The starting design is a 93-residue helical minibinder that lies across the helices of a DUF3077 domain-containing protein from Pseudomonas.

Target sequence: MSEAIKAVSVIGNLSYAKLQPNSQRAIAVGAALELISNRVLSSASVHLSQELDNLSKYADQIQEALNTK

Starting design: SSVEEIVKENIEELKELVEELSELLKEEGSDGTAKENLEEAEETLLEGLEESLEIAIIVAPAVIKILEKMIKKPKKEIKKKKKKKKKKKKKNS

Predicted starting complex, target first:
Amino acid sequence: MSEAIKAVSVIGNLSYAKLQPNSQRAIAVGAALELISNRVLSSASVHLSQELDNLSKYADQIQEALNTK
Amino acid sequence: SSVEEIVKENIEELKELVEELSELLKEEGSDGTAKENLEEAEETLLEGLEESLEIAIIVAPAVIKILEKMIKKPKKEIKKKKKKKKKKKKKNS
């Protein structure tokens, strides 16, 4: 079971929308790091440095999904 | 309190793992962009975790495990490259 997905799931049930913006972004960044880790671990052809270049975009996409009501 | 001390210890471990990952990125031929993104992510995490103890208790351990997984894979690849270098040195003798 993914740890960052677990954390996002628990926080989402508890009131992500009520958190301060810095806390919201920290959660999204953590989830983006887990996404990157999973992709790098599942494929030898995926490079960590290239995935890290996408980190901010992944975090943006995760926050957009969490902000959808 | 002991919860605050646990969170502080997790934050220190998170910082150490980011530093180790940054060193591994240099060895893989990575330039400044990936390292800058990692350092920005670290700053973002620290700001959010320091504002809420409840968030830090949940998120810091998760990020530590994620960073450990990322570090583990590059260490495997470096060990394989070192074995190849040893074989080449014996060939030149």
């Amino acid at each position: 079971m993914s740890e960052a997905i677990k954390a996002v799931s628990v926080i989402g049930n508890l009131s992500y929308a009520k958190l301060q913006p810095n806390s919201q972004r920290a959660i999204a960044v953590g989830a983006a790091l887990e996404l990157i880790s999973n992709r790098v671990l599942s494929s030898a052809s995926v490079h960590l440095s290239q995935e890290l270049d996408n980190l901010s975009k992944y975090a943006d996409q995760i926050q957009e999904a969490l902000n959808t009501k | 309190s002991s919860v605050e001390e646990i969170v502080k210890e997790n934050i220190e471990e998170l910082k150490e793992l980011v530093e180790e990952l940054s060193e591994l990125l240099k060895e893989e031929g990575s330039d400044g962009t990936a390292k800058e993104n990692l350092e920005e992510a670290e700053e973002t995490l620290l700001e959010g975790l320091e504002e809420s103890l409840e968030i830090a208790i949940i998120v810091a351990p998760a990020v530590i495990k994620i960073l450990e997984k990322m570090i583990k894979k590059p260490k495997k690849e470096i060990k394989k490259k070192k074995k190849k270098k040893k074989k080449k040195k014996k060939k030149n003798s």

Every structure described here, and every effect on binding, is predicted by computation rather than measured.

Binder helix 1 brings Leu21 and Leu25 to the target's Leu48, with Leu25 also reaching Ser49 and Leu52. Helix 2 runs from the target's Leu52 and Asp53, past Val29 and Ala26, to Asn22. Helix 3 stretches from the target's Ile11 and Ile27 to Val40 and Leu41. Each candidate mutates the template, the best design so far, and is compared with it.

The first candidate, Leu25Arg + Ile58Val + Val63Met, is predicted to weaken binding greatly, and no reliable bound structure emerges. In the template, binder Leu25 rests against the target's Leu48, Ser49 and Leu52, a largely oily patch that may not accept arginine's charge. Binder Ile58 meets the target's Ala7 and Ile11, while Val63 only grazes Gly30 and Leu33. Any of these mutations could be responsible.

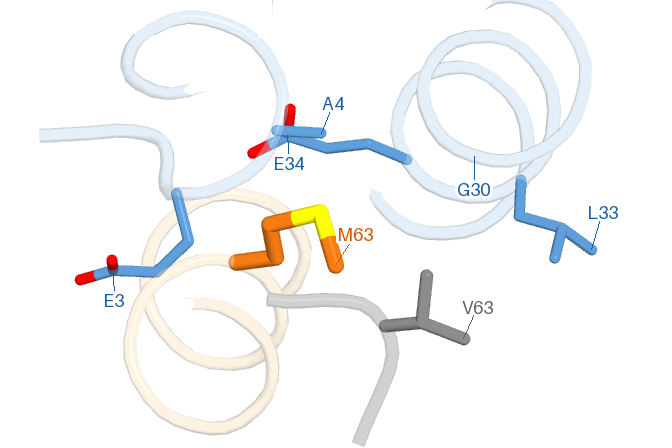
Val63Met laid onto the template's pose near target Gly30, Leu33 and Glu34, with the old side chain gray, the new one orange and target residues blue. Here and below, any dashes link polar atoms that lie close in one sampled model; the text follows the consensus of the predictions, so the two can differ.

With Ala34Gln + Asn37Ile + Leu45Glu, predicted binding is far weaker, and the model cannot place the binder with confidence. Binder Ala34 sits against the target's Ser49 and Leu52, where glutamine may lack room. Isoleucine cannot make the side-chain hydrogen bonds that binder Asn37 offers Asp53 and the Leu52 backbone. Glutamate at 45 would bring a charge to the target's nonpolar Ala26 and Val29.

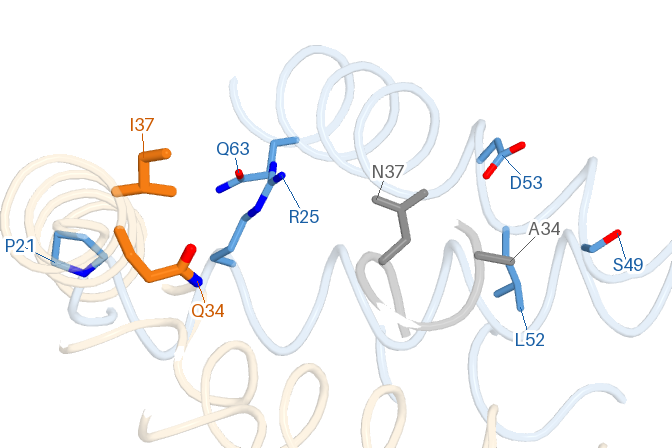
Asn37Ile and Ala34Gln laid onto the template's pose near target Ser49, Leu52 and Asp53.

Ala34Val + Val59Pro + Val63Ile is predicted to weaken binding sharply. On the binder, Val34 keeps alanine's partners, Pro59 meets the target's Ile11 and Ile63 meets Gly30. However, binder Ala41 loses the target's Leu55, and Ile58 loses Ile11. Proline lacks a backbone hydrogen-bond donor and may distort helix 3, though the contacts do not settle the cause.

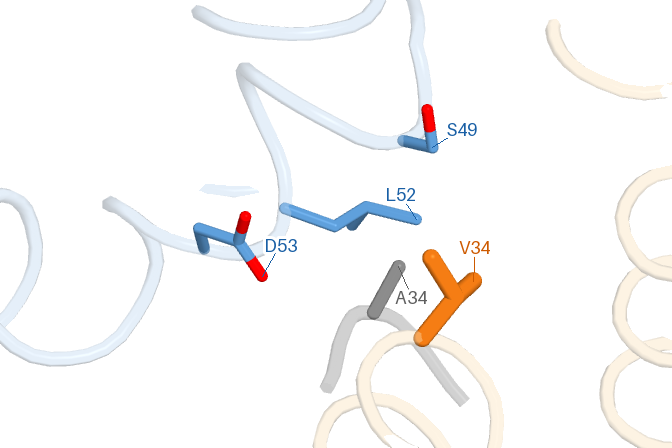
Ala34Val with target Ser49, Leu52 and Asp53.

For Leu25Val + Ala34Gln + Leu45Phe, the prediction is much weaker binding, with no trustworthy complex. Valine shortens the binder's reach toward the target's Leu48 and Leu52, while glutamine adds bulk close by. Phenylalanine keeps binder position 45 hydrophobic, but its rigid ring may fit Ala26 and Val29 less well than leucine does.

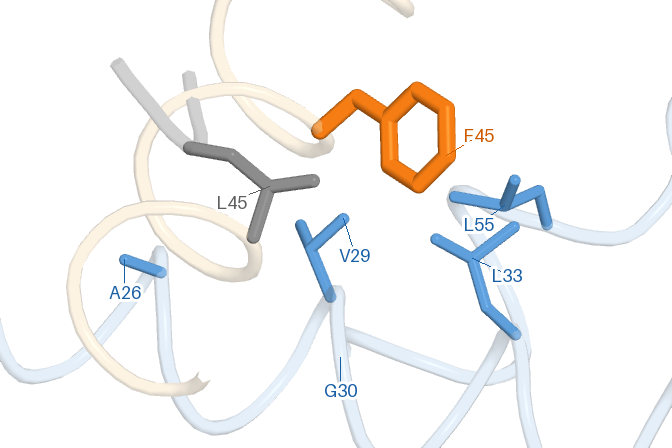
Leu45Phe laid onto the template's pose near target Ala26, Val29 and Leu33.

Glu47Leu + Ala62Leu + Lys65Arg leaves predicted binding about the same. Binder Leu47 makes fuller contact with the target's Asn22. Meanwhile, binder positions 62 and 65 give up their close contacts with the target's Glu3, including the Lys65 salt bridge. Either gains and losses cancel, or these contacts contribute little.

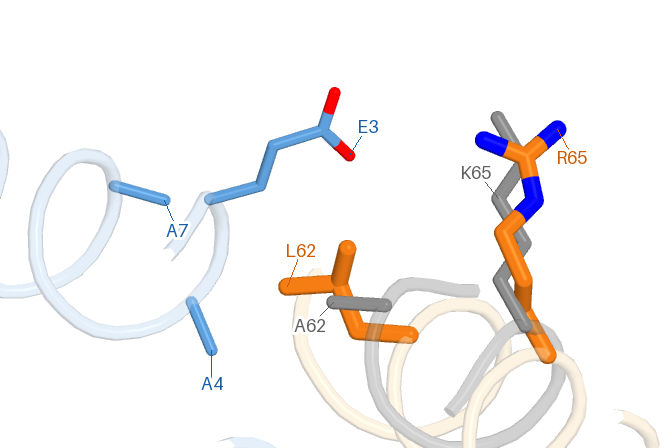
Ala62Leu and Lys65Arg with target Glu3, Ala4 and Ala7.

Leu45Lys + Lys69Arg + Met70Ser is predicted to weaken binding severely, leaving the binder's placement uncertain. A positive charge at binder position 45 seems no better suited to the target's Ala26 and Val29 than a negative one. Serine also removes most of the side chain that binder Met70 lays against the target's Leu33 and Ser37. Replacing Lys69, beside the target's Leu41, is chemically milder but cannot be judged separately.

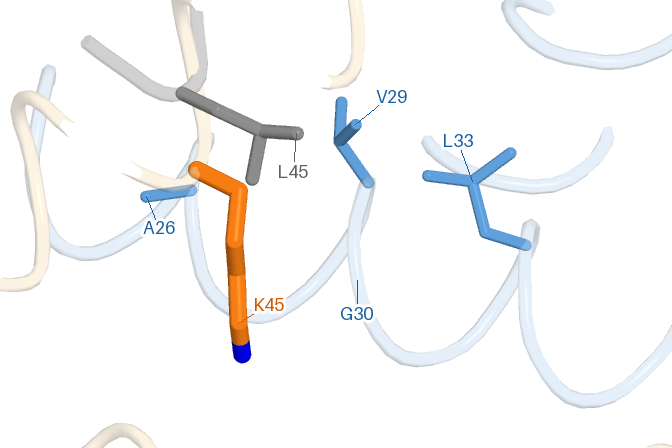
Leu45Lys with target Ala26, Val29, Gly30 and Leu33.

Next comes Leu45Tyr + Lys69Gln + Lys73Met, which is predicted to weaken binding by a wide margin. Binder Tyr45 keeps the target's Ala26 but loses Val29, and Gln69 lets go of Leu41. Met73 reaches more target residues than lysine did, yet cannot donate its hydrogen bond to the Val40 backbone. Every replacement of Leu45 so far belongs to a much poorer candidate, which suggests that leucine's shape matters along with its hydrophobicity.

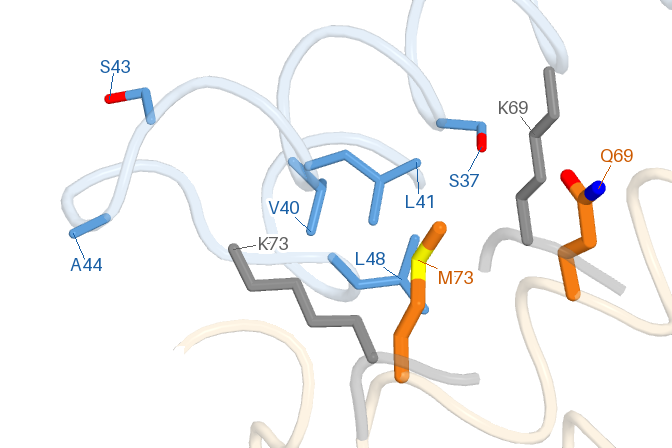
Lys73Met and Lys69Gln with target Ser37, Val40, Leu41 and Leu48.

Leu21Ile + Ala41Gly + Thr44Ile makes no clear difference to predicted binding. Binder Ile21 only brushes the target's Leu48, and Gly41 only brushes Leu55, so both contacts are looser than before. Ile44 lies against the target's Arg25 and Val29 just as threonine did. These positions appear to tolerate modest changes, at least in combination.

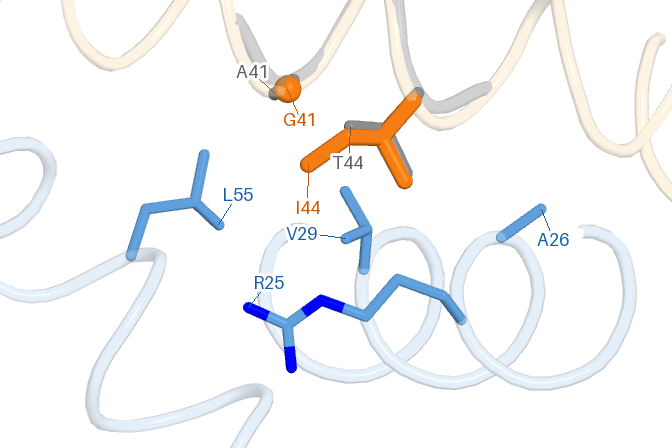
Thr44Ile and Ala41Gly with target Arg25, Val29 and Leu55.

Leu21Asn + Leu25Ile + Lys69Pro brings a steep fall in predicted binding and yields no dependable structure of the pair. Asparagine puts a polar group beside the target's Leu48, and isoleucine reshapes the neighboring contact. Proline at binder position 69, which faces the target's Leu41, could also kink helix 3.

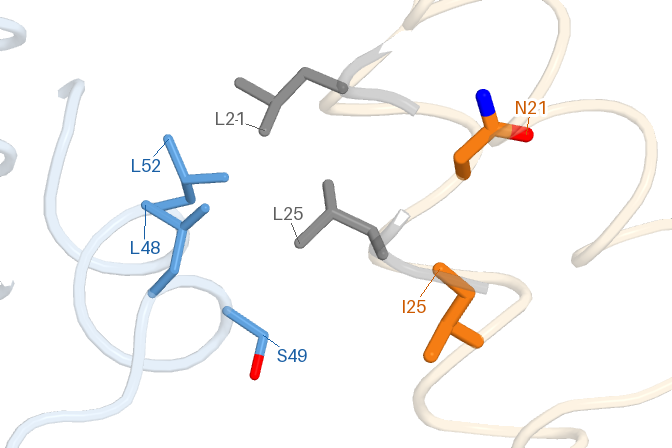
Leu25Ile and Leu21Asn laid onto the template's pose near target Leu48, Ser49 and Leu52.

The candidate Leu21His + Asn37Lys + Glu51Arg is predicted to weaken binding drastically, and its docking is unresolved. Histidine is a more polar partner for the target's Leu48, and lysine replaces the binder asparagine that bonds to Leu52 and Asp53. Arginine reverses the charge of binder Glu51, whose carboxylate accepts a hydrogen bond from the target's Asn22. Their separate effects are unknown.

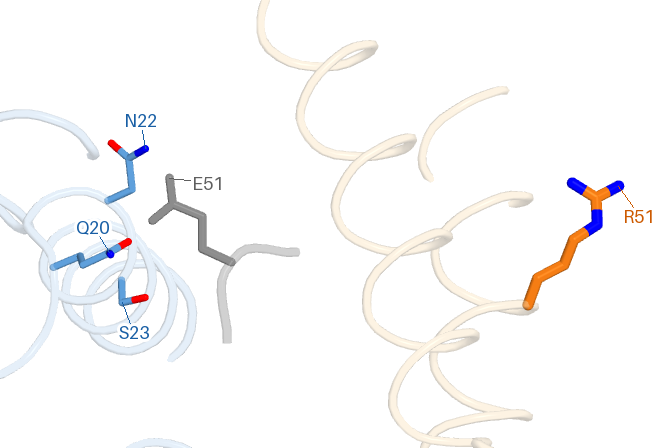
Glu51Arg laid onto the template's pose near target Gln20, Asn22 and Ser23.

Ile66Thr + Lys73Arg + Pro74Ala is predicted to strengthen binding and becomes the template. Binder Lys73 hydrogen-bonded to the backbone of the target's Val40, whereas Arg73 also bonds to the backbone of Ser43, Ala44 and Val46. Arginine's broad, donor-rich end suits the exposed carbonyls where a helix gives way to a loop, making it a plausible source of the gain. Ala74, which just skims the target's Leu48, may also steady helix 3 by replacing a proline. Thr66 keeps the target's Leu33 but makes less contact than isoleucine did. Elsewhere, binder Ala34 and Asn37 gain backbone-mediated hydrogen bonds with the target's Asp53, although binder Asp31 now lies near that like charge.

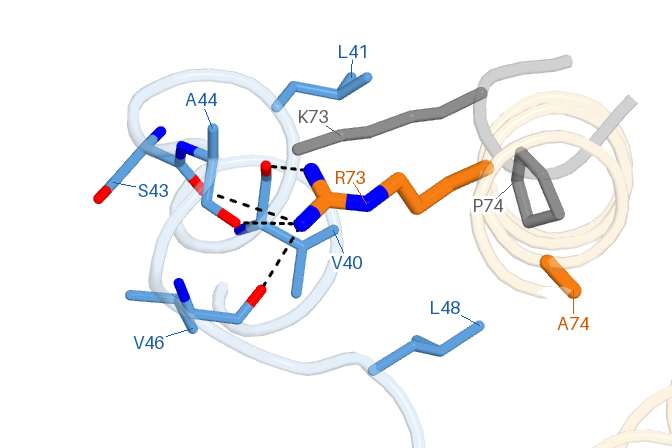
Lys73Arg and Pro74Ala with target Val40, Ser43, Ala44, Val46 and Leu48.

On this template, Ala34Glu + Ile55Trp + Lys69Asn is predicted to weaken binding greatly. Binder Glu34 loses the target's Ser49 and brings another negative charge close to Asp53. Trp55 retains the target's Ile11, Leu19 and Ile27, and Asn69 retains Leu41, but the binder shifts and its Leu25 parts from Ser49 and Leu52. Charge repulsion, extra bulk or both could explain the movement.

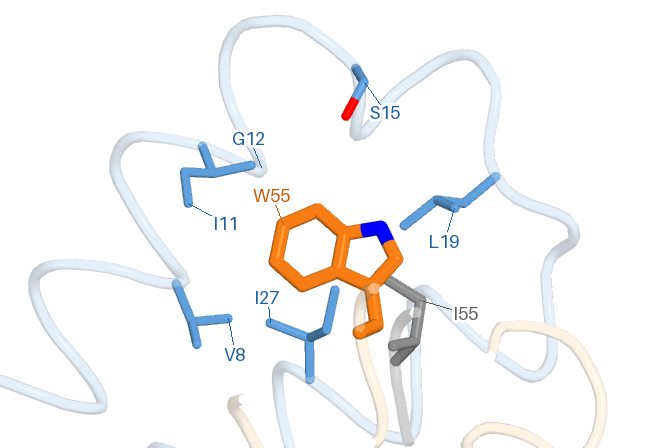
Ile55Trp with target Ile11, Leu19 and Ile27.

With Ala62Ile + Glu68Asn + Met70Leu, the model predicts stronger binding, and the mutations are carried forward. The contacts give little reason why. Binder Ile62 touches the target only lightly, Asn68 has no lasting contact, and Leu70 keeps Ser37 while making fewer contacts than methionine. Binder Ala41 regains the target's Leu55 and Ile58 regains Ile11, so the helices may simply sit better.

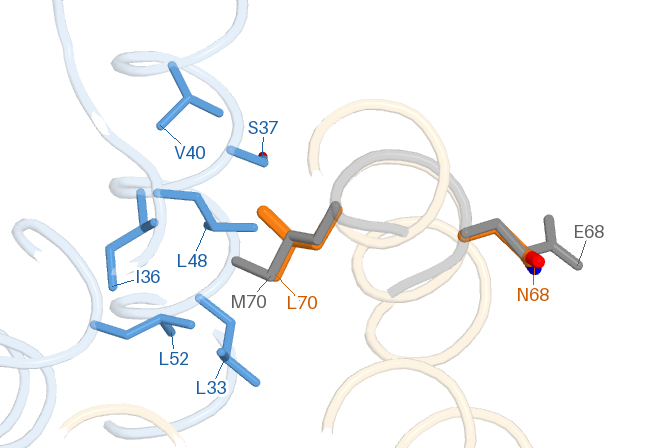
Met70Leu and Glu68Asn with target Leu33, Ile36 and Ser37.

Thr44Ile + Val63Ile + Ile78Val leaves predicted binding essentially unchanged, so the template stays. Binder Ile44 again meets the target's Arg25 and Val29, Ile63 settles against Gly30, and position 78 remains off the interface. Val63Ile looks tolerable here, which points toward Ala34Val or Val59Pro as the trouble in the earlier candidate that shared it.

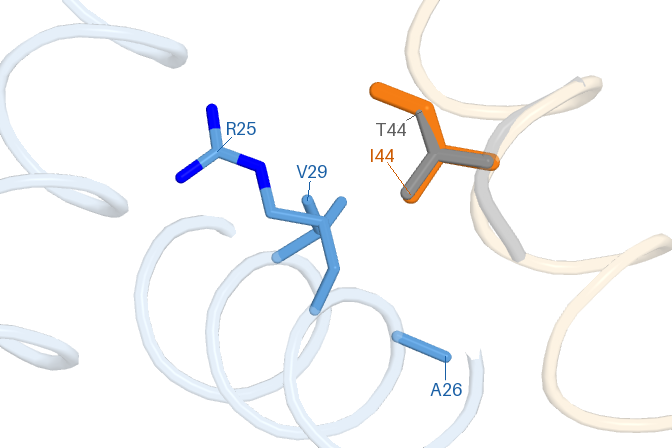
Thr44Ile with target Arg25, Ala26 and Val29.

Glu9Ala + Asn37Lys + Ser52Asn is predicted to strengthen binding, making this candidate the new template. Binder Lys37 trades asparagine's hydrogen bonds to the target backbone for one to Ser56, and lies against Asp53. A positive charge plausibly suits that acidic spot, especially with binder Asp31 nearby. Ala9 is away from the interface, and Asn52 only grazes the target's Leu19 and Ser23. Asn37Lys also appeared in a much poorer candidate, so its earlier companions, Leu21His and Glu51Arg, or the earlier template probably account for that result.

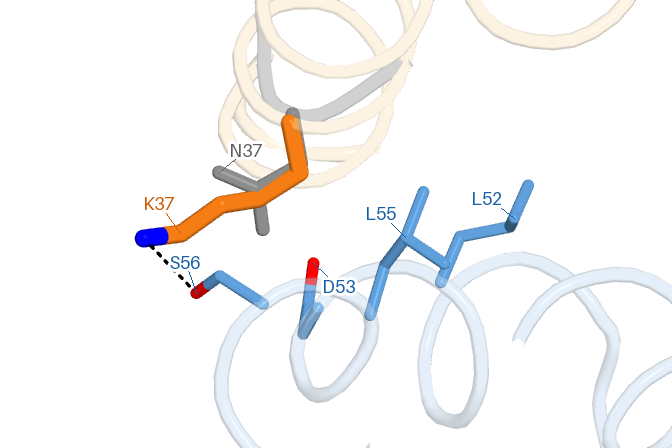
Asn37Lys with target Leu52, Asp53 and Ser56.

For Thr44Ile + Ile55Leu + Val59Met, predicted binding holds roughly level, and nothing is kept. Binder Leu55 exchanges the target's Leu19 for Ser23 while holding Ile27, which Met59 now also contacts closely. Ile44 keeps threonine's partners. This hydrophobic patch seems to accept other aliphatic side chains without rewarding them.

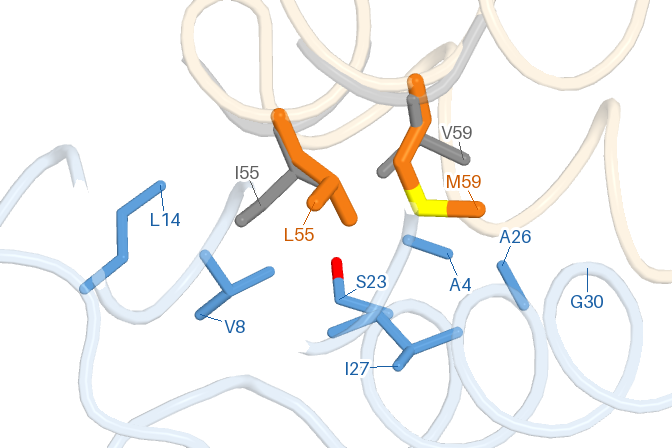
Ile55Leu and Val59Met with target Val8, Ser23 and Ile27.

Leu14Ile + Thr44Ile + Val59Met has no appreciable effect on predicted binding. Binder position 14 lies outside the interface, and Ile44 behaves as before. Met59 reaches the target's Val8 and Ile27, but binder Gly48 loses its backbone hydrogen bond to Ser23, and Ile62 and Thr66 lose Glu34. Those losses may offset the new packing.

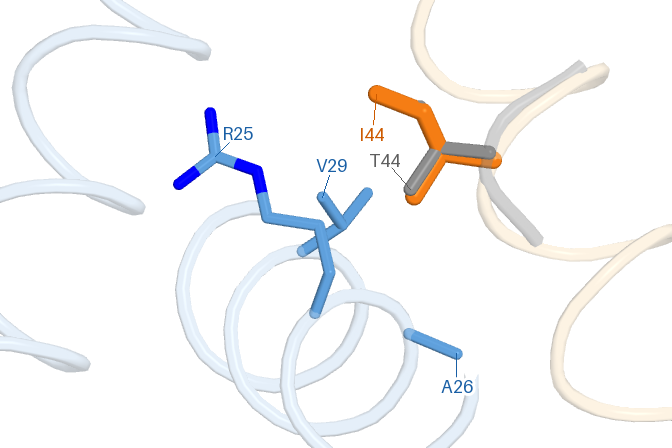
Thr44Ile beside target Arg25, Ala26 and Val29.

Glu47Arg + Glu77Asp + Lys80Asn is predicted neither to strengthen nor to weaken binding noticeably. Binder Arg47 draws closer to the target's Asn22. The shorter Asp77 loses glutamate's hydrogen bond to the Leu48 backbone, and Asn80 gives up a faint contact with the target's Ala44. These contacts at the rim may matter little, or the changes may cancel.

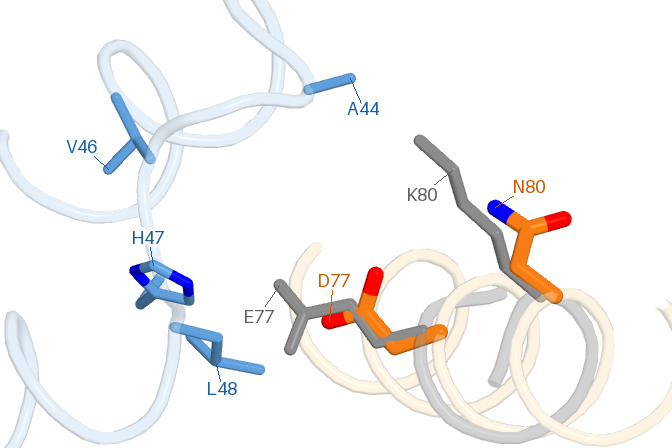
Glu77Asp and Lys80Asn with target Ala44, His47 and Leu48.

The best design overall therefore combines Ile66Thr + Lys73Arg + Pro74Ala, Ala62Ile + Glu68Asn + Met70Leu and Glu9Ala + Asn37Lys + Ser52Asn. It is predicted to bind far more strongly than the starting design, with a confidently modelled interface.

Final design: SSVEEIVKANIEELKELVEELSELLKEEGSDGTAKEKLEEAEETLLEGLEENLEIAIIVAPIVIKTLNKLIKRAKKEIKKKKKKKKKKKKKNS

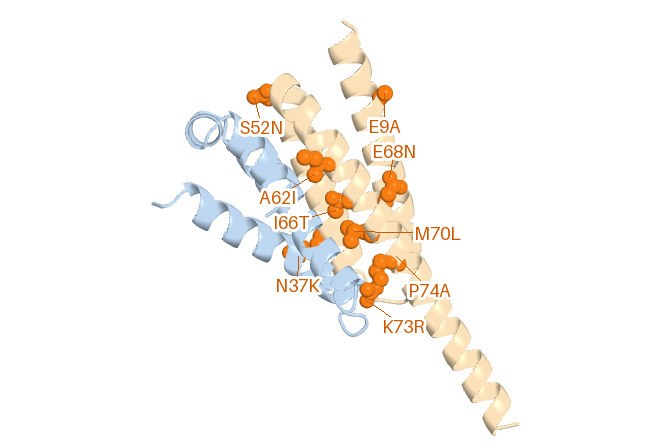
The final complex, with the target pale blue, the binder pale orange and side chains that differ from the start as orange spheres.

Because mutations always come in groups, the preferences of single positions remain inferences. The predictions favor a binder with aliphatic side chains on the target's hydrophobic patches: Leu45 against Ala26 and Val29, Leu25 against Leu52, isoleucine or leucine at 55 against Ile27, Ile58 against Ala7 and Ile11, and Leu70 against Ile36 and Ser37. They favor a small alanine at binder position 34, beside the target's Ser49 and Asp53.

Around this core, the favored design matches polar side chains to specific target partners: Arg73 to the backbone of Val40 and the following loop, Lys37 to Asp53 and Ser56, and Glu51 to Asn22 and Ser23. Lys69 against the target's Leu41 is worth retaining, since every candidate that replaces it fares much worse, while binder positions 44 and 47 appear permissive. The predictions argue against charged or aromatic residues at 45, replacing Leu25, enlarging Ala34, polar residues at 21, tryptophan at 55, added negative charge near the target's Asp53, and new prolines in helix 3.